Biochemist: The target is a YbjN domain-containing protein from Schaalia hyovaginalis: MMGTENGGASLPGASSAVAPVTQERLKAILDSKNWHWFIDNEGDLGGIWDGNTFFFMLVGKESTILRIQGNLNRRLSMEHLDEVREFILEWHRDKLWPTAAHHITDDGDLRIEIDHCIDWECGASDAQLLQQIECTLGTGNQFFDALLERVGE

The starting design is an 85-residue minibinder: SKKEFKNVEQLLEELQKAFDEVEEATGGKDIDVDYYEEMLEILQNHFERLVEEYGEDNISEKLLKNILGLIDELEESFEEVVINN

Predicted starting complex, target first:
Amino acid sequence: MMGTENGGASLPGASSAVAPVTQERLKAILDSKNWHWFIDNEGDLGGIWDGNTFFFMLVGKESTILRIQGNLNRRLSMEHLDEVREFILEWHRDKLWPTAAHHITDDGDLRIEIDHCIDWECGASDAQLLQQIECTLGTGNQFFDALLERVGE
Amino acid sequence: SKKEFKNVEQLLEELQKAFDEVEEATGGKDIDVDYYEEMLEILQNHFERLVEEYGEDNISEKLLKNILGLIDELEESFEEVVINN
Repeated sequence: MMGTENGGASLPGASSAVAPVTQERLKAILDSKNWHWFIDNEGDLGGIWDGNTFFFMLVGKESTILRIQGNLNRRLSMEHLDEVREFILEWHRDKLWPTAAHHITDDGDLRIEIDHCIDWECGASDAQLLQQIECTLGTGNQFFDALLERVGE
Repeated sequence: SKKEFKNVEQLLEELQKAFDEVEEATGGKDIDVDYYEEMLEILQNHFERLVEEYGEDNISEKLLKNILGLIDELEESFEEVVINN
């Protein structure tokens, strides 16, 4: 869809117009899919898909960058470290998104996350936002499932 | 609405007890109870903010069902992880 002058009437919250991205618009988009959401202690919007937690954050100096972050719902043993690193490297060679990362906890376990960032400084339509959200939820959970299969978990 | 409000309080309490029981039984091995306790804390705080913002009597049915949906997702995920470990 090109332009912001779609002449079709629509209900509030359903628009093809390009507009600034806001947390309220993101809530409305999630509501349109009957997806449940929360606001955490830092004020960030999130939800749970296939047991994994995803956050929808507006970051950057003007809060115009949408960062979608997914978190795997379990820690992995350090015995999987080399395989996790190898899989993440392979994923980045073969896939366009999301970006994946691991970090080592103080207890010596691995936590796994994915990220997808889009600069919406020029605004976005509802369709563009929904497409990015659906794509990131889908491919993020694909990554988590494939990683778990790779390490035998 | 009052029934759904009480339902949310009860389910959050039951989830905390379930997480505590699994942590005690497993010693924290093989199941990331800390992840689930972090998520439960987020849901508890989300619910508390709704109570603070609207008051118990004014929280809409839609908002309560939203929290109930999140609780269901978290519980289902936890039970699946427990069963598969």

How does it sit?

Structural biologist: Every structure and binding effect here is computed, not measured. Helices 2 and 3 face the target. Binder M39, I42, L43 and L70 cover a hydrophobic patch around target F38 and I48. Binder H46 and R49 hydrogen-bond to the target's backbone, while binder D32, D34 and E38 form salt bridges with target R75 or R111.

Biochemist: What happens with M to R at position 39 and L to K at position 70?

Structural biologist: That variant is far inferior to the start by the score. Binder M39 rests against target F38, I48 and T53, and binder L70 against target H36, W37, F38 and I48. No reliable pose emerges, plausibly because burying charges on this patch is costly.

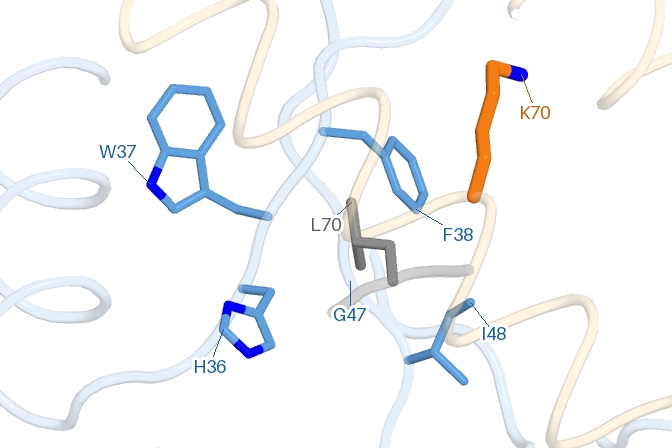
L to K at position 70 is overlaid on the earlier pose near target H36, W37, F38 and I48, with the old side chain gray, the new orange and target residues blue. The close-ups each come from a single predicted structure, whose polar contacts are dashed; the text counts only contacts that most of the models share.

Biochemist: And R to P at position 49?

Structural biologist: By the score, it is far inferior. Binder R49, in helix 2, hydrogen-bonds to target N41 and the backbone of target I39 and D40. Proline cannot donate those bonds and tends to break helices, which may explain why the variant has no dependable placement.

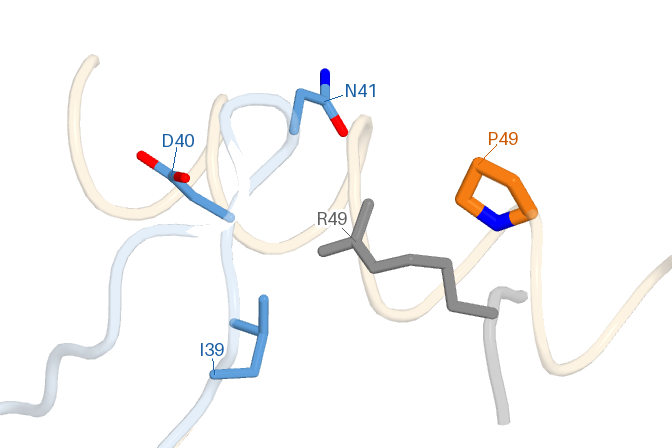
R to P at position 49 is overlaid on the earlier pose beside target I39, D40 and N41.

Biochemist: What about E to K at position 38 with S to D at position 77?

Structural biologist: The pair is far inferior by the score. Originally, binder E38 pairs with target R111, and binder S77 hydrogen-bonds to target N73. Lysine could repel that arginine, but the new pose is uncertain and neither mutation is isolated.

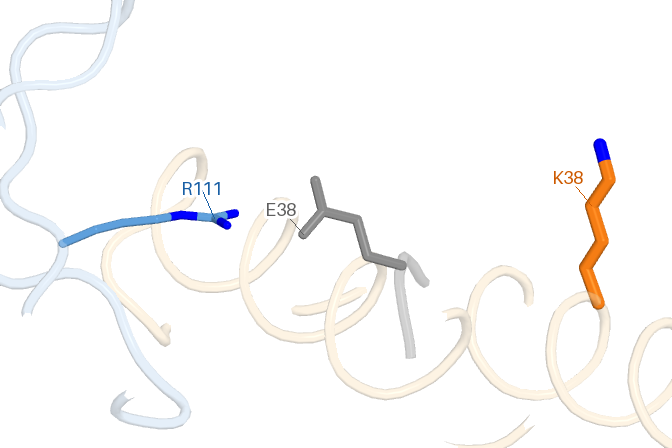
E to K at position 38 is overlaid on the earlier pose beside target R111.

Biochemist: How does E to Y at position 73 fare?

Structural biologist: It is inferior by the score, by a wide margin. Binder E73, in helix 3, lies against target I48. A bulky ring may not fit there, though there is no trustworthy pose to confirm that.

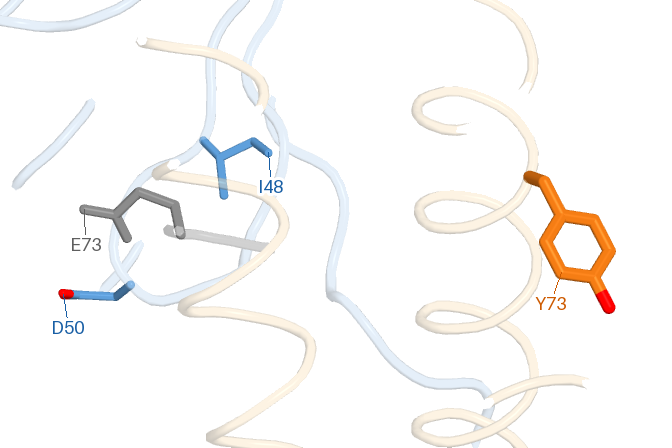
E to Y at position 73 is overlaid on the earlier pose near target I48 and D50.

Biochemist: And K to R at position 62 with N to I at position 66?

Structural biologist: The score rates that far inferior. In helix 3, binder K62 pairs with target D31, while binder N66 touches target H36 and hydrogen-bonds to the backbone of target W37. Arginine keeps the charge, but isoleucine's side chain cannot keep the hydrogen bond. Either mutation could account for the unresolved pose.

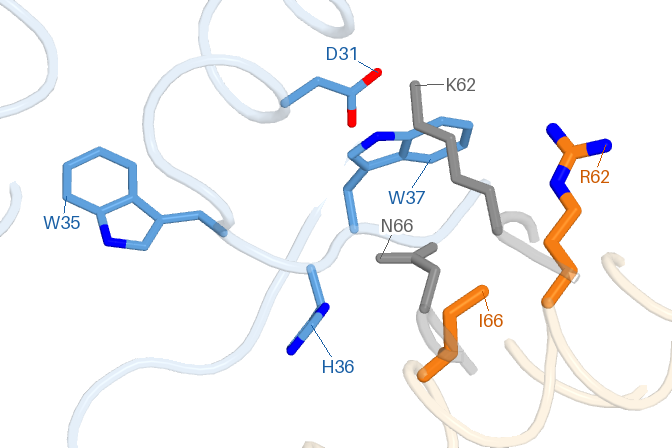
K to R at position 62 and N to I at position 66 are overlaid on the earlier pose near target D31, H36 and W37.

Biochemist: What does M to I at position 39 do?

Structural biologist: It is superior by the score and becomes the current lead. Where methionine packs against target F38, I48 and T53, isoleucine only grazes the last two, and binder E38 loses its salt bridge. The side chain stays hydrophobic, but the contacts don't explain the gain.

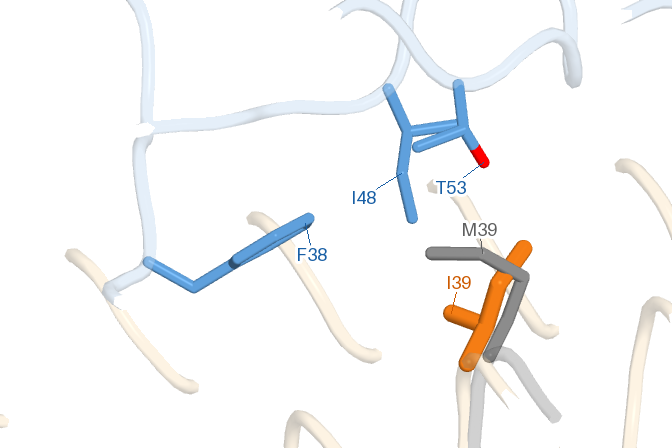
M to I at position 39 is shown with target F38, I48 and T53.

Biochemist: How about D to E at position 32 with V to I at position 81?

Structural biologist: Against the current lead, it is far inferior by the score. Binder D32, in a loop, forms salt bridges with target R75 and R111, whereas the longer glutamate pairs with target R74. In helix 3, position 81 loses a faint contact with target N73, and binder S77 loses its hydrogen bond there. New packing around the loop apparently doesn't compensate.

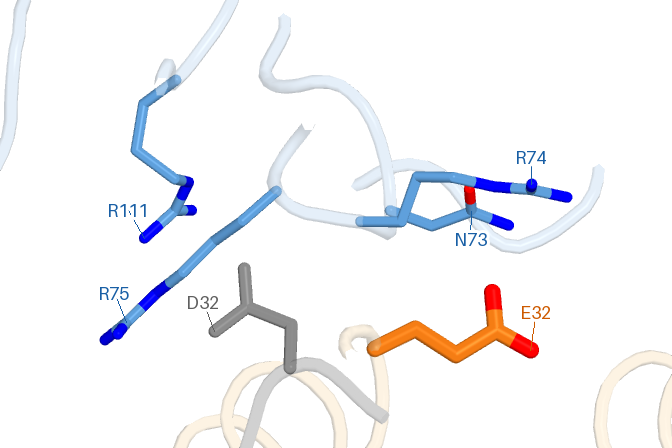
D to E at position 32 is shown with target R74, R75 and R111.

Biochemist: And L to I at position 43?

Structural biologist: Superior by the score, this becomes the current lead. The helix 2 residue gives up its contact with target F38, but binder I39 now meets target I48, and binder H46 meets target I39. Isoleucine may let its neighbors settle closer, although helix 3 sheds some contacts.

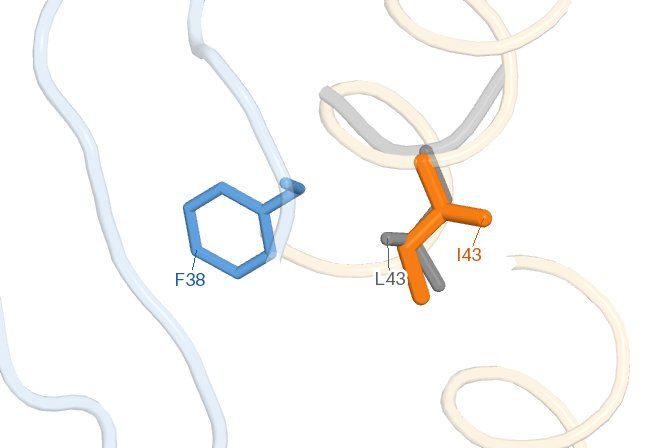
L to I at position 43 is shown with target F38.

Biochemist: What about E to D at position 23 with I to M at position 39?

Structural biologist: That is far inferior by the score. The binder shifts, and methionine lacks isoleucine's contact with target I48. Position 23, in helix 1, has no stable target contact either way. This fits the earlier preference for isoleucine, though aspartate could also weaken helix 1.

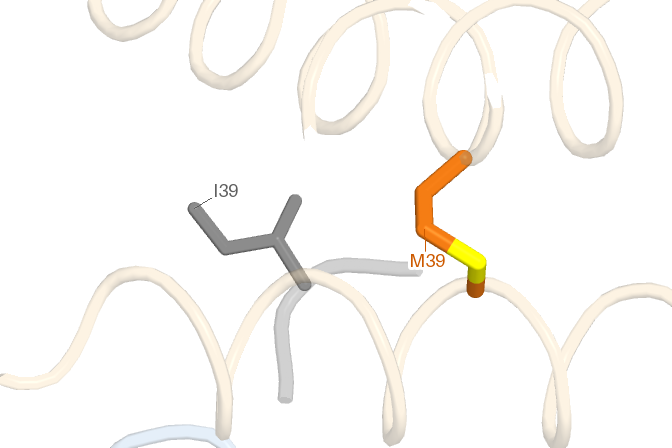
I to M at position 39 is shown with the old binder overlaid on the new pose.

Biochemist: And D to E at position 30?

Structural biologist: It comes out far inferior by the score. Binder D30 is a loop residue with no lasting target contact, yet the variant cannot be placed reliably. The contacts offer no explanation.

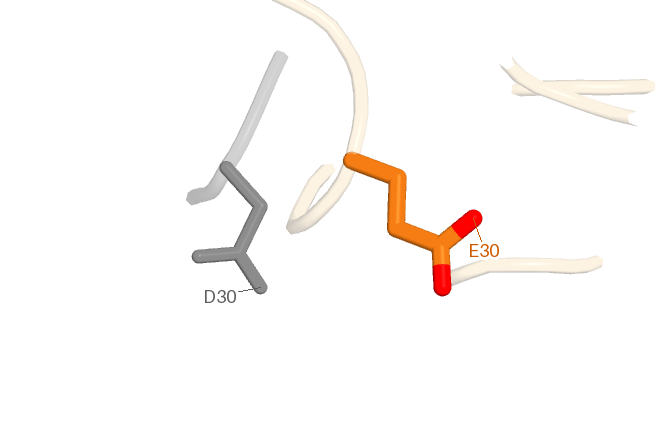
D to E at position 30 is shown in close-up.

Biochemist: What follows from Q to G at position 10 with Y to F at position 36?

Structural biologist: The variant is superior by the score, so both mutations join the current lead. Without its hydroxyl, binder residue 36 packs against target N73 instead of hydrogen-bonding to it. Position 10, previously out of contact, now brushes target H36. The pose shifts so that binder N7 and L11, in helix 1, also reach that histidine, and N7 bonds to the backbone of target W37. Binder K62 loses its salt bridge, and binder D32 some contacts. Glycine may make room for helix 1, but the credit cannot be divided.

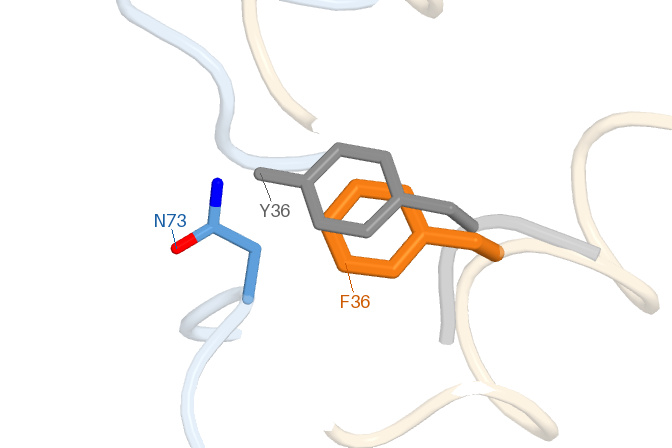
Y to F at position 36 is shown with target N73.

Biochemist: And N to D at position 45?

Structural biologist: The score is essentially unchanged, so the current lead stays. Both side chains touch and hydrogen-bond to target N41 from helix 2, suggesting that either small polar residue serves.

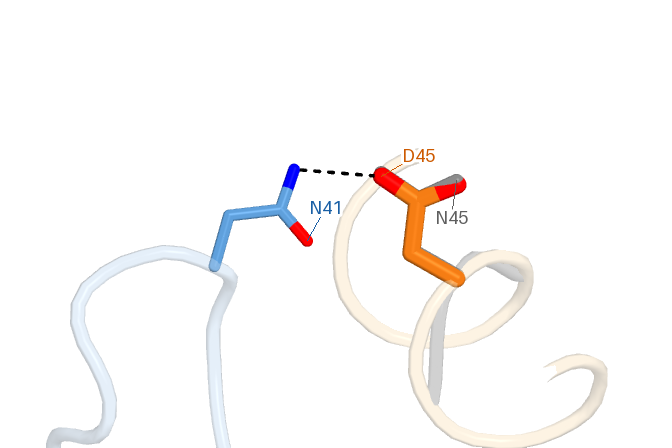
N to D at position 45 is shown with target N41.

Biochemist: What about K to E at position 62?

Structural biologist: It is inferior by the score. Neither residue holds a target contact, but the pose moves: binder N66 and L70 return to target H36, while binder N7 and L11 leave it. Trading helix 1 contacts for helix 3 contacts may be the cost.

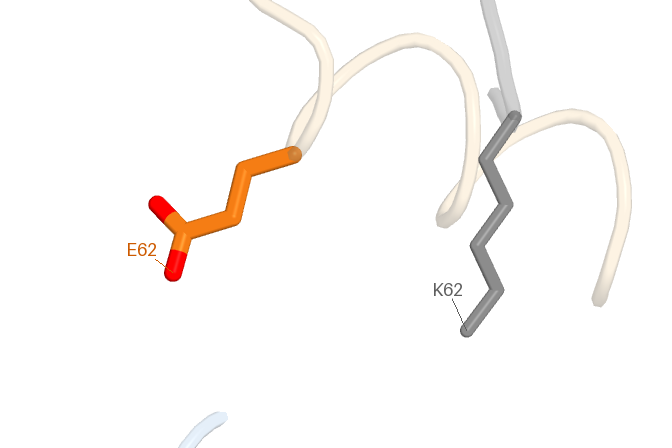
K to E at position 62 is shown with the old binder overlaid on the new pose.

Biochemist: And I to V at position 31 with N to A at position 58?

Structural biologist: They are about level with the current lead by the score and aren't kept. Both sit in loops, with position 58 making no stable target contact. Position 31 stops grazing target R75, and binder T26 leaves target R74, so those contacts seem dispensable.

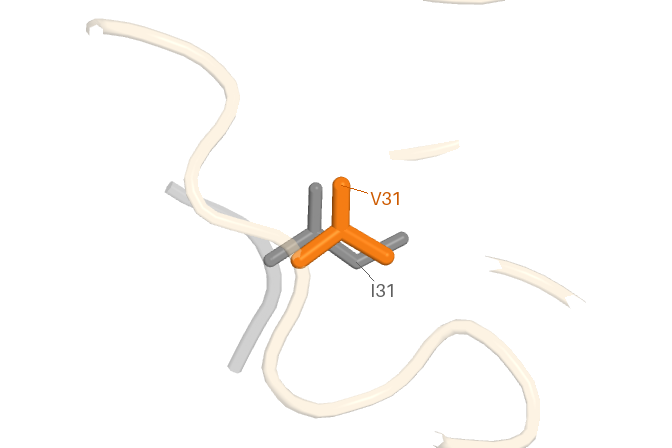
I to V at position 31 is shown in close-up.

Biochemist: How do L to Y at position 15 and V to A at position 22 fare?

Structural biologist: By the score, they are inferior. Tyrosine still meets target I48, but alanine loses valine's contact with target R74. Binder E14, A18 and T26 also lose packing, so these size changes probably spoil the fit of helix 1.

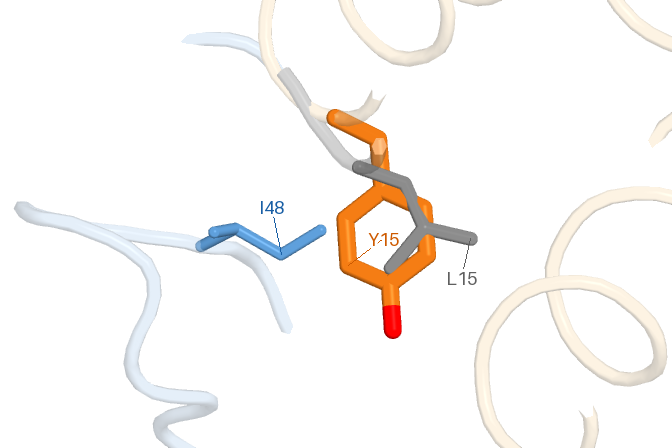
L to Y at position 15 is shown with target I48.

Biochemist: What about E to D at position 14?

Structural biologist: It roughly ties by the score, leaving the current lead in place. The shorter acid still hydrogen-bonds to target H36 and touches target I48, so length seems to matter little at this helix 1 site.

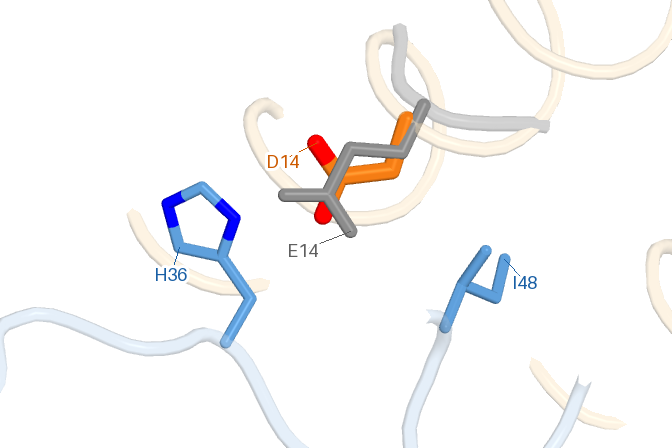
E to D at position 14 is shown with target H36 and I48.

Biochemist: And K to Q at position 17?

Structural biologist: It is comparable by the score and isn't carried forward. Neither residue engages the target from helix 1, and added packing between binder E14 and target H36 brings no evident benefit.

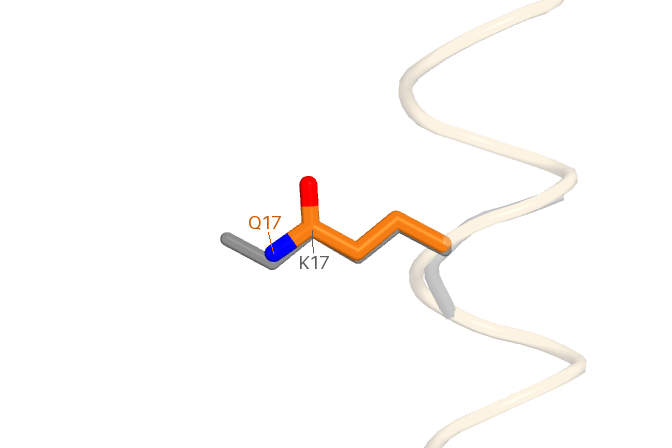
K to Q at position 17 is shown in close-up.

Biochemist: What about N to D at position 45 with E to L at position 56?

Structural biologist: That variant is far inferior by the score. With no credible pose, the bond to target N41 cannot be assessed. Aspartate 45 alone is neutral, which implicates leucine 56 or the combination. Binder E56 has no stable target contact, so a hydrophobic replacement may disturb its loop instead.

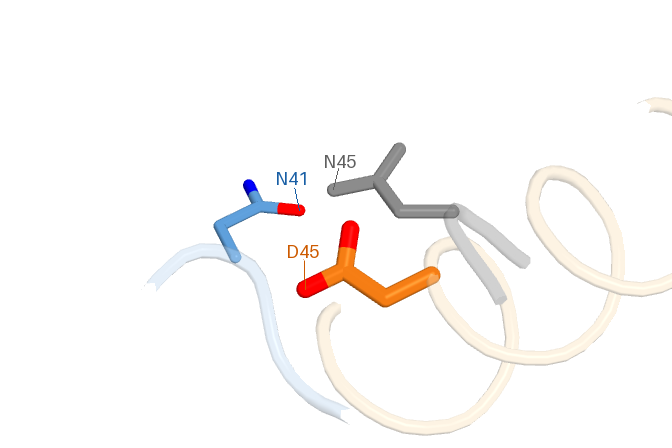
N to D at position 45 is overlaid on the earlier pose beside target N41.

Biochemist: Which design is best overall?

Structural biologist: The current lead, carrying G10, F36, I39 and I43, is far superior to the start by the score and has a confidently predicted interface. Its sequence is: SKKEFKNVEGLLEELQKAFDEVEEATGGKDIDVDYFEEILEIIQNHFERLVEEYGEDNISEKLLKNILGLIDELEESFEEVVINN

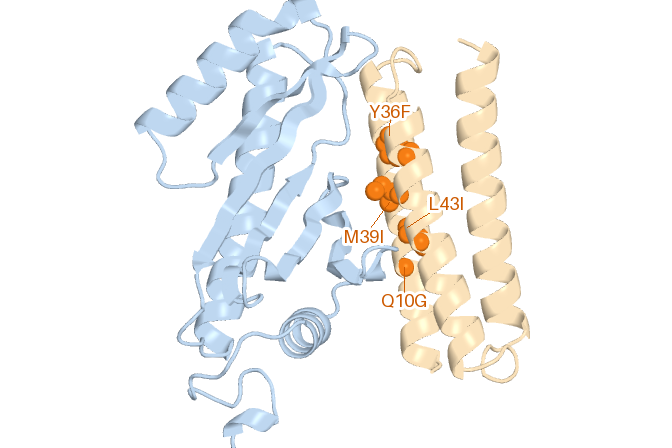
The final complex shows the target in pale blue and the binder in pale orange, with side chains that differ from the start as orange spheres.

Biochemist: So what does this target want from a binder?

Structural biologist: The predictions favor hydrophobic cover for target W37, F38 and I48, supplied by binder L11, L15 and I42. Around that patch, they favor side chains that hydrogen-bond to the target's backbone: binder N7, Y35, H46 and R49. Binder D32 offers a short acid to target R111, and binder V22 rests on target R74.

In the binder, they prefer isoleucine at 39 and 43, and glycine at 10 together with phenylalanine at 36. Position 14 accepts either acid, and position 45 asparagine or aspartate. They disfavor proline at 49, tyrosine at 73 and glutamate at 30 or 62. Judging only from paired mutations, they also discourage charges on the hydrophobic patch, a longer acid at 32, leucine at 56 and resizing positions 15 and 22. Even a position with no target contact is not necessarily free to change.